The target is methylated-DNA--protein-cysteine methyltransferase from Alphaproteobacteria.

Target sequence: MLTTATLPSPIGPITLVLRGDTIVICEFADRAARVAKQLETFFPDEETQDGAAPGPIVQAFEAYFSGDRDALDSLDTDPLGTDYERKVWQALRGVPAGNTTSYGAMAKELGSSPRAIGRANGRNPVCLIHPCHRVIGADGSLTGYAGGLDRKEWLLRHEGAMLAL

Starting binder sequence: LEEAREDLAEVREMLAVSRRKLADPGIEEGQRRAYRSFIEDLETDLREAERNVREGEEAAARQ

Structure prediction before any mutation:
């Protein structure tokens, strides 16, 4: 049984899909096709129901958007994908708010290539908590973000990692 | 053009690796679903990468 919840944010509503207290999808609500595809791929026979997210998760998101930029760090997640993709997404949690890394730096760390890192980031099913928005080009360019470059810039500014360009 | 050729080569390599993973009869079901989905995205990327190389070669031939 999966629970689908919607949380407000300054940059648009966020859809969470949970199994108990574990977040398996976190995505902006206007990216519904991405949520549907992830559910179809990994949960084709599992029931979903609309409901409330657990109070501690709601509080963590409220705290994050109110300026407690580390508030999402302790949330439990299970982003489903290839073994390589999960390795990349787990490494994202090692990039603290207020910092960025590059596709090249992550590639070196993981024994991979910048293009492979970029492809894995684009497929991240649990945004914000696995912070793919913190990965940028070596020259400081934002390059891409599934939620849109405006949201990526907002998140980086919110976290104190980005000043005016 | 050279960047387009490098991208095409990398997409081809990722497809080859992913197809080998999917063909492994011992693959865990969650991983089978993951690689099937990844391959679909890579096949789209392959078509785009092939087009980019073709267009770059056509533009170079006109110069």

All structures and effects on binding described here are computed estimates, not measured results.

## Step 1: E6D and A34L

Are E6D and A34L tolerated without loss of affinity?

Prediction: No, much affinity is lost. On the binder's first helix, shortening Glu6 removes its salt bridge to the target's Arg115. On the second helix, Ala34 nestles against the target's Phe42, Gly81 and Thr82, whereas leucine keeps only Phe42. Either substitution could be responsible, and the starting design remains the parent sequence.

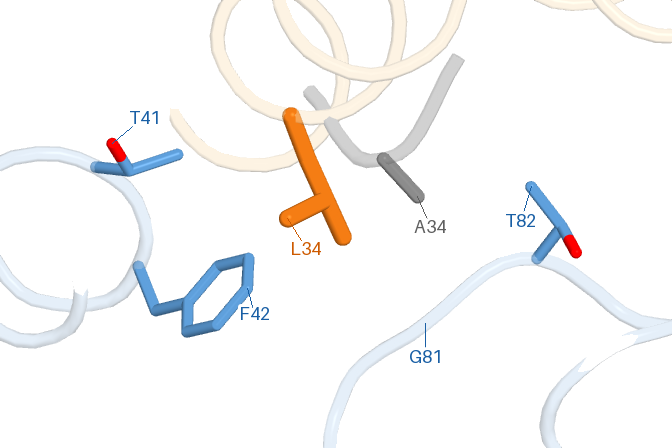
A34L beside the target's Thr41, Phe42, Gly81 and Thr82, with the old side chain gray, the new one orange and target residues blue. The close-ups each come from a single predicted structure, whose polar contacts are dashed; the text goes by what most predictions agree on, which may be fewer bonds.

## Step 2: S18A and E28D

What do S18A and E28D do to affinity for the target?

Prediction: They leave it about unchanged. Binder positions 18, on the first helix, and 28, in the loop, make no lasting target contact before or after, which probably explains the indifference. Neither substitution is kept.

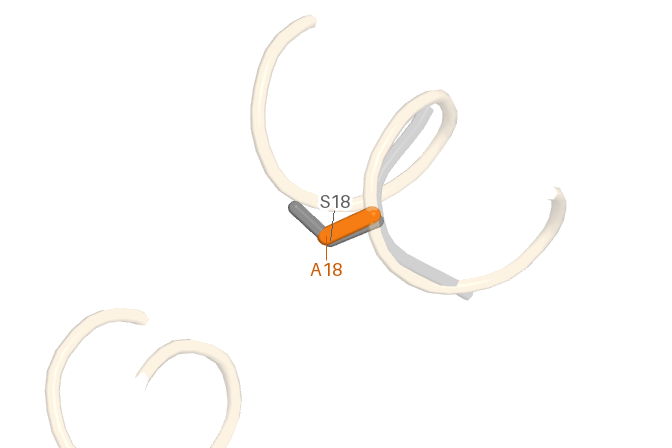
S18A, with no target residue near enough to be drawn.

## Step 3: A34V and F38Y

Do A34V and F38Y weaken or strengthen the binder's grip?

Prediction: Neither, the grip is essentially unchanged. Valine preserves alanine's contacts. One turn along, tyrosine touches the target's Thr82 and Arg123 as Phe38 does, and adds Glu85. The binder's Lys21 and Tyr35 gain bonds to the target's Asp83, while its Gln31 loses some contacts. These shifts may cancel, and the parent sequence stays.

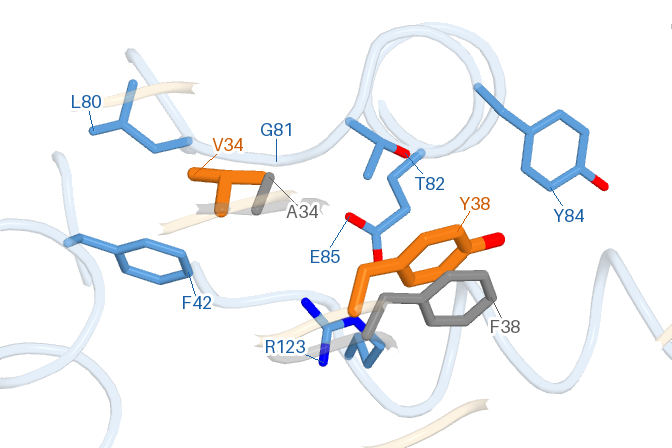
A34V and F38Y near the target's Phe42, Gly81, Thr82, Glu85 and Arg123.

## Step 4: R33Y

Is R33Y tolerated without a cost in affinity?

Prediction: No, affinity falls. Arg33, on the binder's second helix, lies against the target's Thr41, Phe42 and Pro44. The stiffer tyrosine misses Thr41, and the binder's Asp41 loses its salt bridge to the target's Lys37. A long, flexible side chain seems to fit better, and arginine stays.

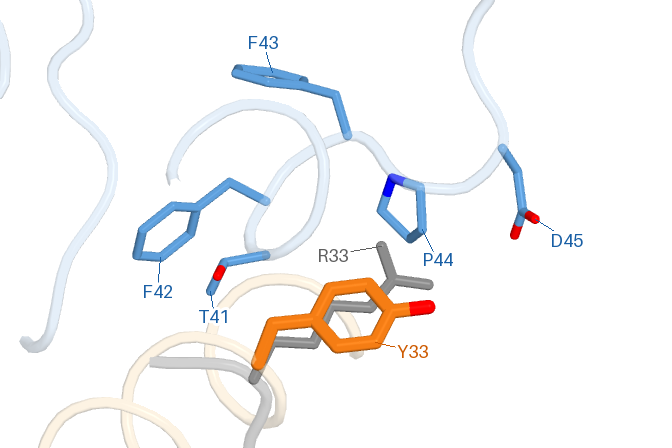
R33Y beside the target's Thr41, Phe42 and Pro44.

## Step 5: E3Y and A34T

How do E3Y and A34T affect affinity?

Prediction: They lower it sharply. Glu3, early in the binder's first helix, only grazes the target's Arg115, and tyrosine makes no stable contact. Thr34 loses the target's Thr82, and the binder's Gln31 loses its hydrogen bonds to the target's backbone. Threonine is about valine's size, so its polarity, or E3Y, may be the trouble. Both are dropped.

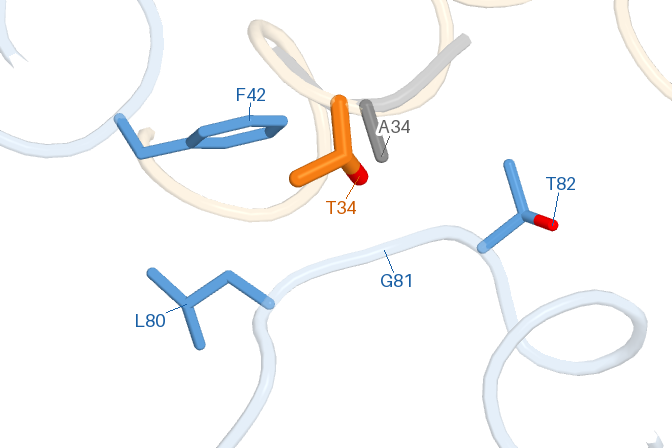
A34T near the target's Phe42, Leu80, Gly81 and Thr82.

## Step 6: R33N and Y35T

Do R33N and Y35T loosen or tighten the grip?

Prediction: They loosen it. Asn33 gives up all of arginine's packing against the target. Nearby on the second helix, Tyr35 rests on the target's Thr82, which threonine scarcely reaches. Both shorter side chains cover less surface, a plausible cause, and neither is kept.

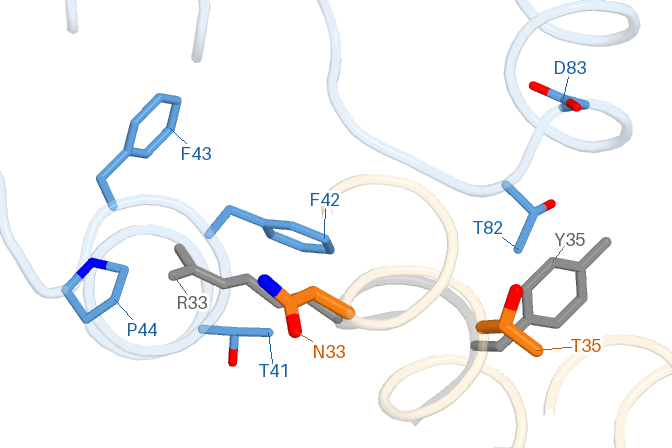
R33N and Y35T with the target's Thr41, Phe42, Pro44 and Thr82.

## Step 7: D7E and E10A

Can the binder take D7E and E10A without losing affinity?

Prediction: Yes, with affinity about unchanged. On the first helix, Glu7 preserves aspartate's salt bridges to the target's Arg115 and Arg119. Ala10 gives up glutamate's bonds to the target's Ser113 and Arg115, suggesting that these are dispensable. The parent sequence stays.

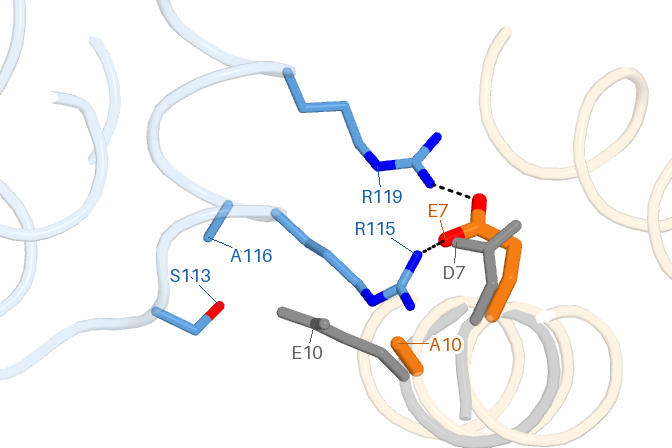
D7E and E10A facing the target's Ser113, Arg115 and Arg119.

## Step 8: A4L and G30L

What happens to affinity with A4L and G30L?

Prediction: It rises. Binder position 4, on the first helix, has no regular target contact either way. On the second helix, Gly30 brushes the target's Phe42, and leucine brushes Leu80 as well. Such light contacts explain little, though replacing glycine may steady the helix. Both substitutions enter the parent sequence.

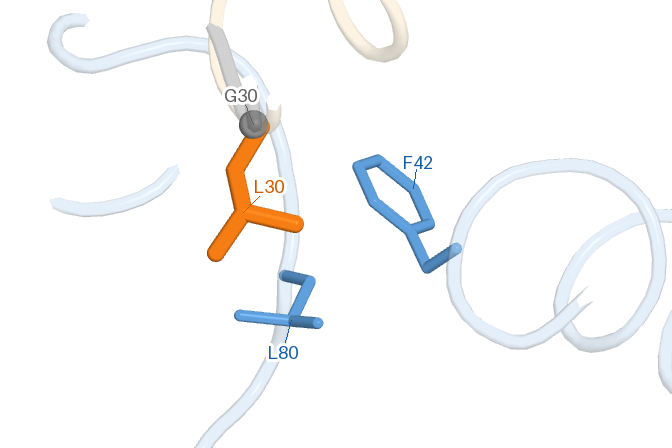
G30L beside the target's Phe42 and Leu80.

## Step 9: F38L

Does F38L weaken or strengthen the hold on the target?

Prediction: It strengthens it. Leucine keeps the packing on the target's Arg123 but leaves Thr82, and the binder's Glu10 loses its salt bridge to the target's Arg115. Those losses do not explain a gain; perhaps a smaller hydrophobic side chain lets the helix settle better than a ring does. F38L is carried forward.

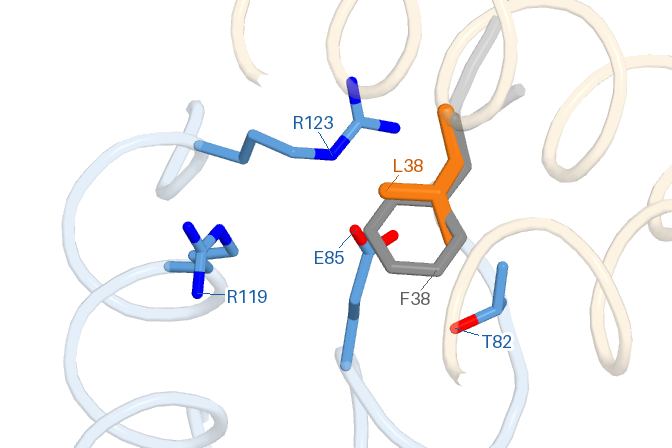
F38L among the target's Thr82, Glu85, Arg119 and Arg123.

## Step 10: V11H and Y35S

Are V11H and Y35S tolerated with affinity intact?

Prediction: No, affinity is lost. On the first helix, Val11 only skims the target's Arg119. Histidine hydrogen-bonds to that arginine, but the binder's Asp7 loses its salt bridge there. Ser35, like threonine earlier, hardly reaches the target's Thr82. Either change may matter, and both are discarded.

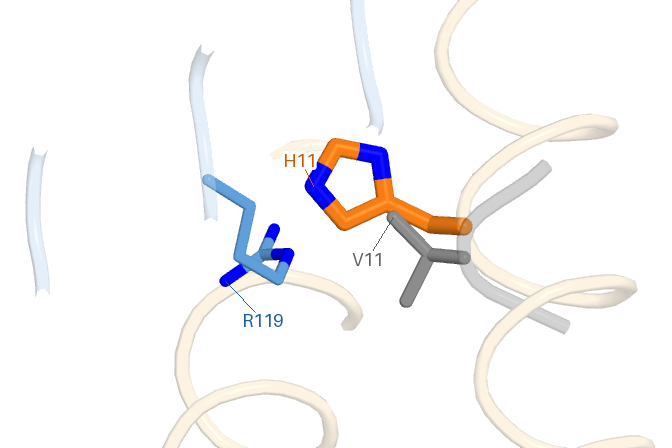
V11H next to the target's Arg119.

## Step 11: E10K and S18A

What do E10K and S18A do to affinity?

Prediction: They raise it. Lys10 loses glutamate's hydrogen bond to the target's Ser113 but still lies along Arg115, while Ala18 makes no lasting contact. The binder's Met14 gains packing on the target's Arg115 and Ala116, and the backbone of its Ala34 bonds to the target's Arg123. Better seating may explain the gain. S18A made no evident difference in step 2, hinting at E10K, but neither is tested alone. Both join the parent sequence.

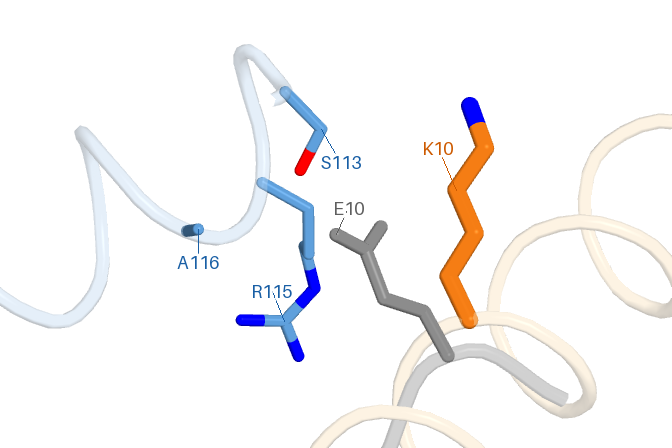
E10K near the target's Ser113, Arg115 and Ala116.

## Step 12: D7L and E40D

Is the grip weaker or stronger with D7L and E40D?

Prediction: Weaker. Uncharged Leu7 cannot keep aspartate's salt bridge to the target's Arg115. On the second helix, Glu40 pairs with the target's Lys37, which the shorter aspartate hardly reaches. Charge probably matters at one site and length at the other, though their effects are not separated. Neither is kept.

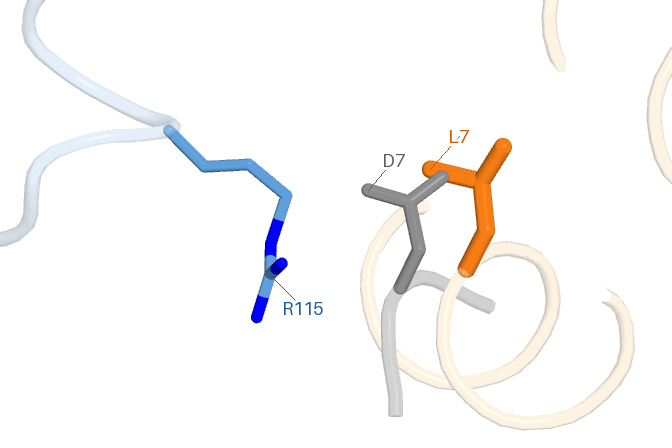
D7L beside the target's Arg115.

## Step 13: A34F

Is A34F tolerated without loss of affinity?

Prediction: No, affinity drops steeply. Phenylalanine keeps alanine's contacts and adds the target's Leu80, but the binder's Gln31 loses its packing on the target's Thr82 and its hydrogen bonds to Asp83. The ring probably crowds a site with little spare room. Alanine stays.

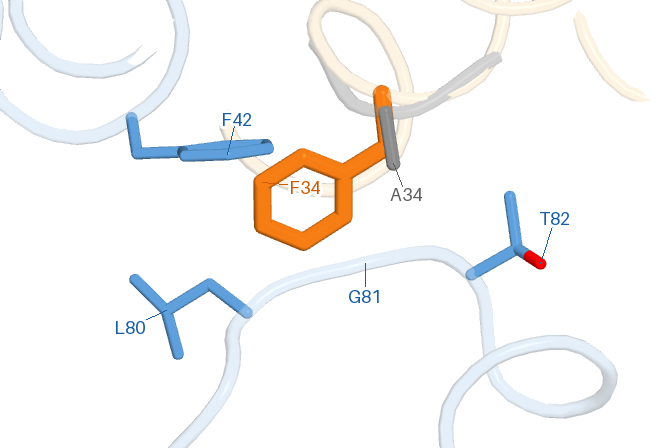
A34F against the target's Phe42, Leu80, Gly81 and Thr82.

## Step 14: L42A

What does L42A do to affinity for the target?

Prediction: It lowers it greatly. Leu42, on the binder's second helix, leans on the target's Arg119, and alanine loses that contact. The binder's Met14 also comes away from the target's Arg115 and Ala116, suggesting that leucine supports the packing around it. Leucine is retained.

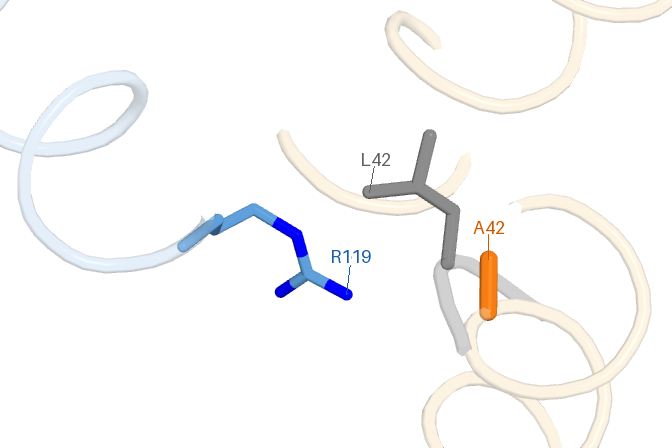
L42A near the target's Arg119.

## Step 15: V11E and Y35T

Do V11E and Y35T weaken or strengthen the grip?

Prediction: They weaken it greatly. Unlike valine, Glu11 forms salt bridges to the target's Arg115 and Arg119. However, Thr35 again has little contact with the target's Thr82, and the binder's Met14, Ala34 and Asp41 all lose contacts. The new charge pairs apparently cannot compensate, and the parent sequence stands.

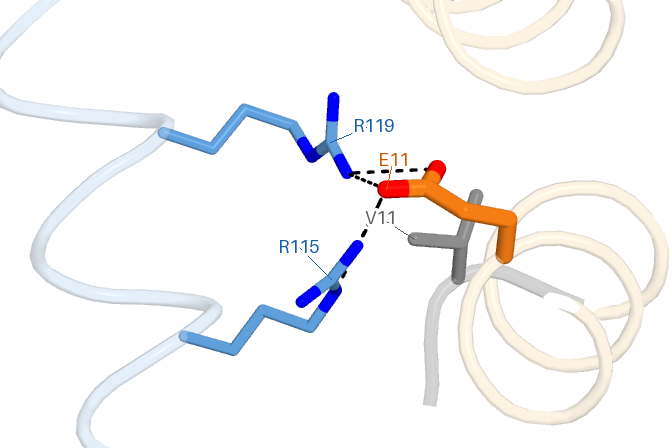
V11E facing the target's Arg115 and Arg119.

## Step 16: V11D and Q31M

Does affinity survive V11D and Q31M undiminished?

Prediction: No, much of it is lost. Asp11 also pairs with the target's Arg115 and Arg119. On the second helix, Gln31 hydrogen-bonds to the target's Gly81 backbone and to Asp83; methionine packs there but lacks the amide for those bonds. That loss is a likely cause, although V11D may contribute. Both are dropped.

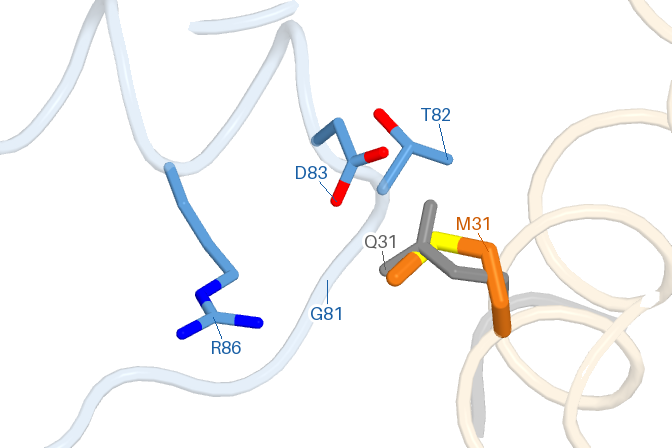
Q31M beside the target's Gly81, Thr82, Asp83 and Arg86.

## Step 17: M14I and E40W

How does affinity respond to M14I and E40W?

Prediction: It falls sharply. Met14, on the first helix, spreads over the target's Arg115, Ala116 and Arg119, while branched isoleucine only grazes Arg119. Trp40 cannot keep glutamate's salt bridge to the target's Lys37. The binder's Asp41 and Asp45 also lose salt bridges. Either substitution may be responsible, and neither is kept.

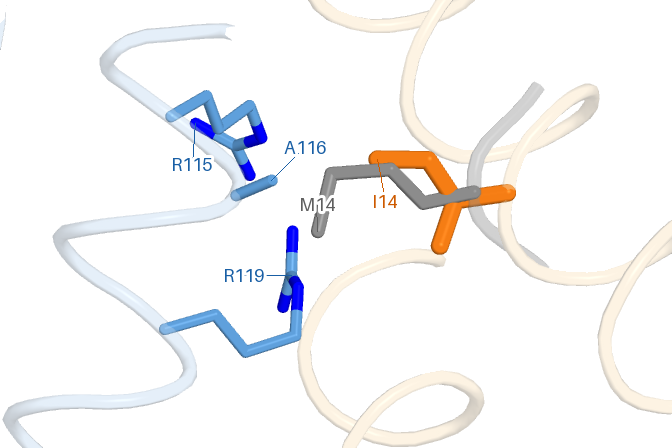
M14I near the target's Arg115, Ala116 and Arg119.

## Step 18: L38F

Does L38F loosen or tighten the binder's hold?

Prediction: It loosens it greatly. Leu38 now rests on the target's Arg119 and Arg123, and phenylalanine trades Arg119 for Thr82. The backbone hydrogen bonds from the binder's Ala34 and Ser37 to the target's Arg123 disappear. As in step 9, leucine seems to seat the helix better, and it stays.

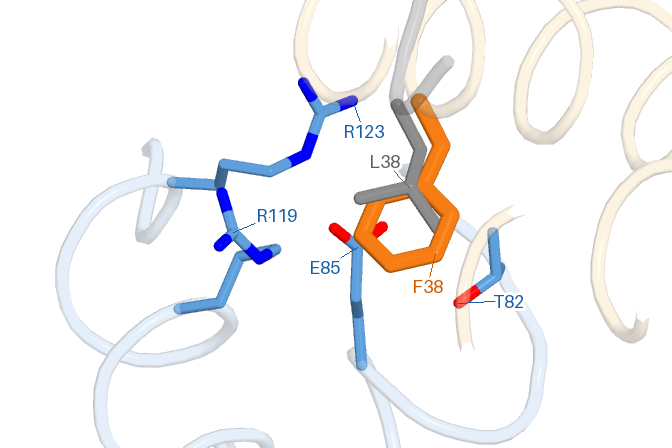
L38F among the target's Thr82, Glu85, Arg119 and Arg123.

## Step 19: M14W and A34L

Are M14W and A34L tolerated without loss of affinity?

Prediction: No, the loss is large. Trp14 reaches the target's Tyr84 but leaves Arg115. Leu34 again misses the target's Thr82, and the binder's Gln31 loses contacts. Crowding at position 34 would fit earlier results, but tryptophan may share the blame. Neither is kept.

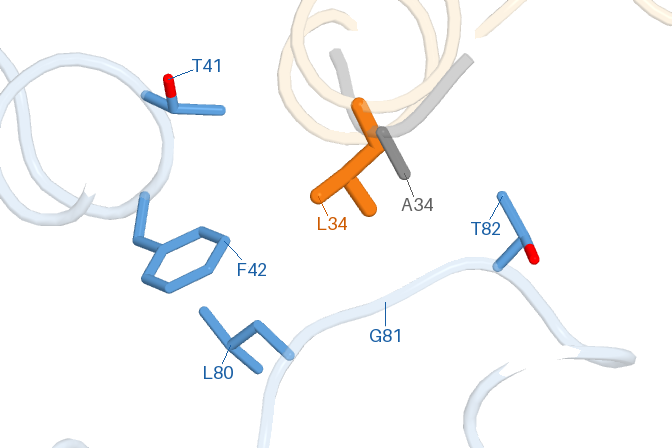
A34L beside the target's Thr41, Phe42, Leu80, Gly81 and Thr82.

## The resulting design

The best design comes from step 11 and carries A4L, E10K, S18A, G30L and F38L. It is predicted to bind far better than the starting design, with a confidently modelled interface.

Final sequence: LEELREDLAKVREMLAVARRKLADPGIEELQRRAYRSLIEDLETDLREAERNVREGEEAAARQ

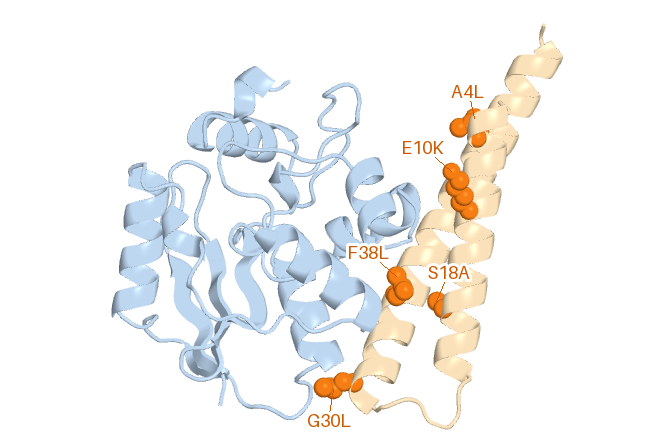
The final complex, with the target pale blue, the binder pale orange and side chains that differ from the start as orange spheres.

## What this target wants

At the target's Arg115, Arg119 and Arg123, the predictions favor nonpolar packing bordered by acids. The binder's Met14, Leu38 and Leu42 supply the packing, with the firmest evidence for the leucines, each tested alone. Its Asp7, Asp41 and Asp45 supply salt bridges, and Glu40 reaches the target's Lys37. More acid is not automatically better: binder position 10 accepts lysine, and every design with a polar replacement for Val11 fares worse, though always alongside another substitution.

Around the target's Phe42 and its Gly81 to Asp83 stretch, the predictions favor a close fit. The binder needs a small nonpolar residue at 34 and appears to benefit from glutamine's hydrogen bonds at 31, arginine's reach at 33 and tyrosine's ring at 35. Leu30 sits at the edge and belongs to a favorable pair with Leu4.

The predictions argue against bulk at binder position 34, phenylalanine at 38, shortening 33, 35 or 42, and adding contacts at the expense of those that already seat the helices.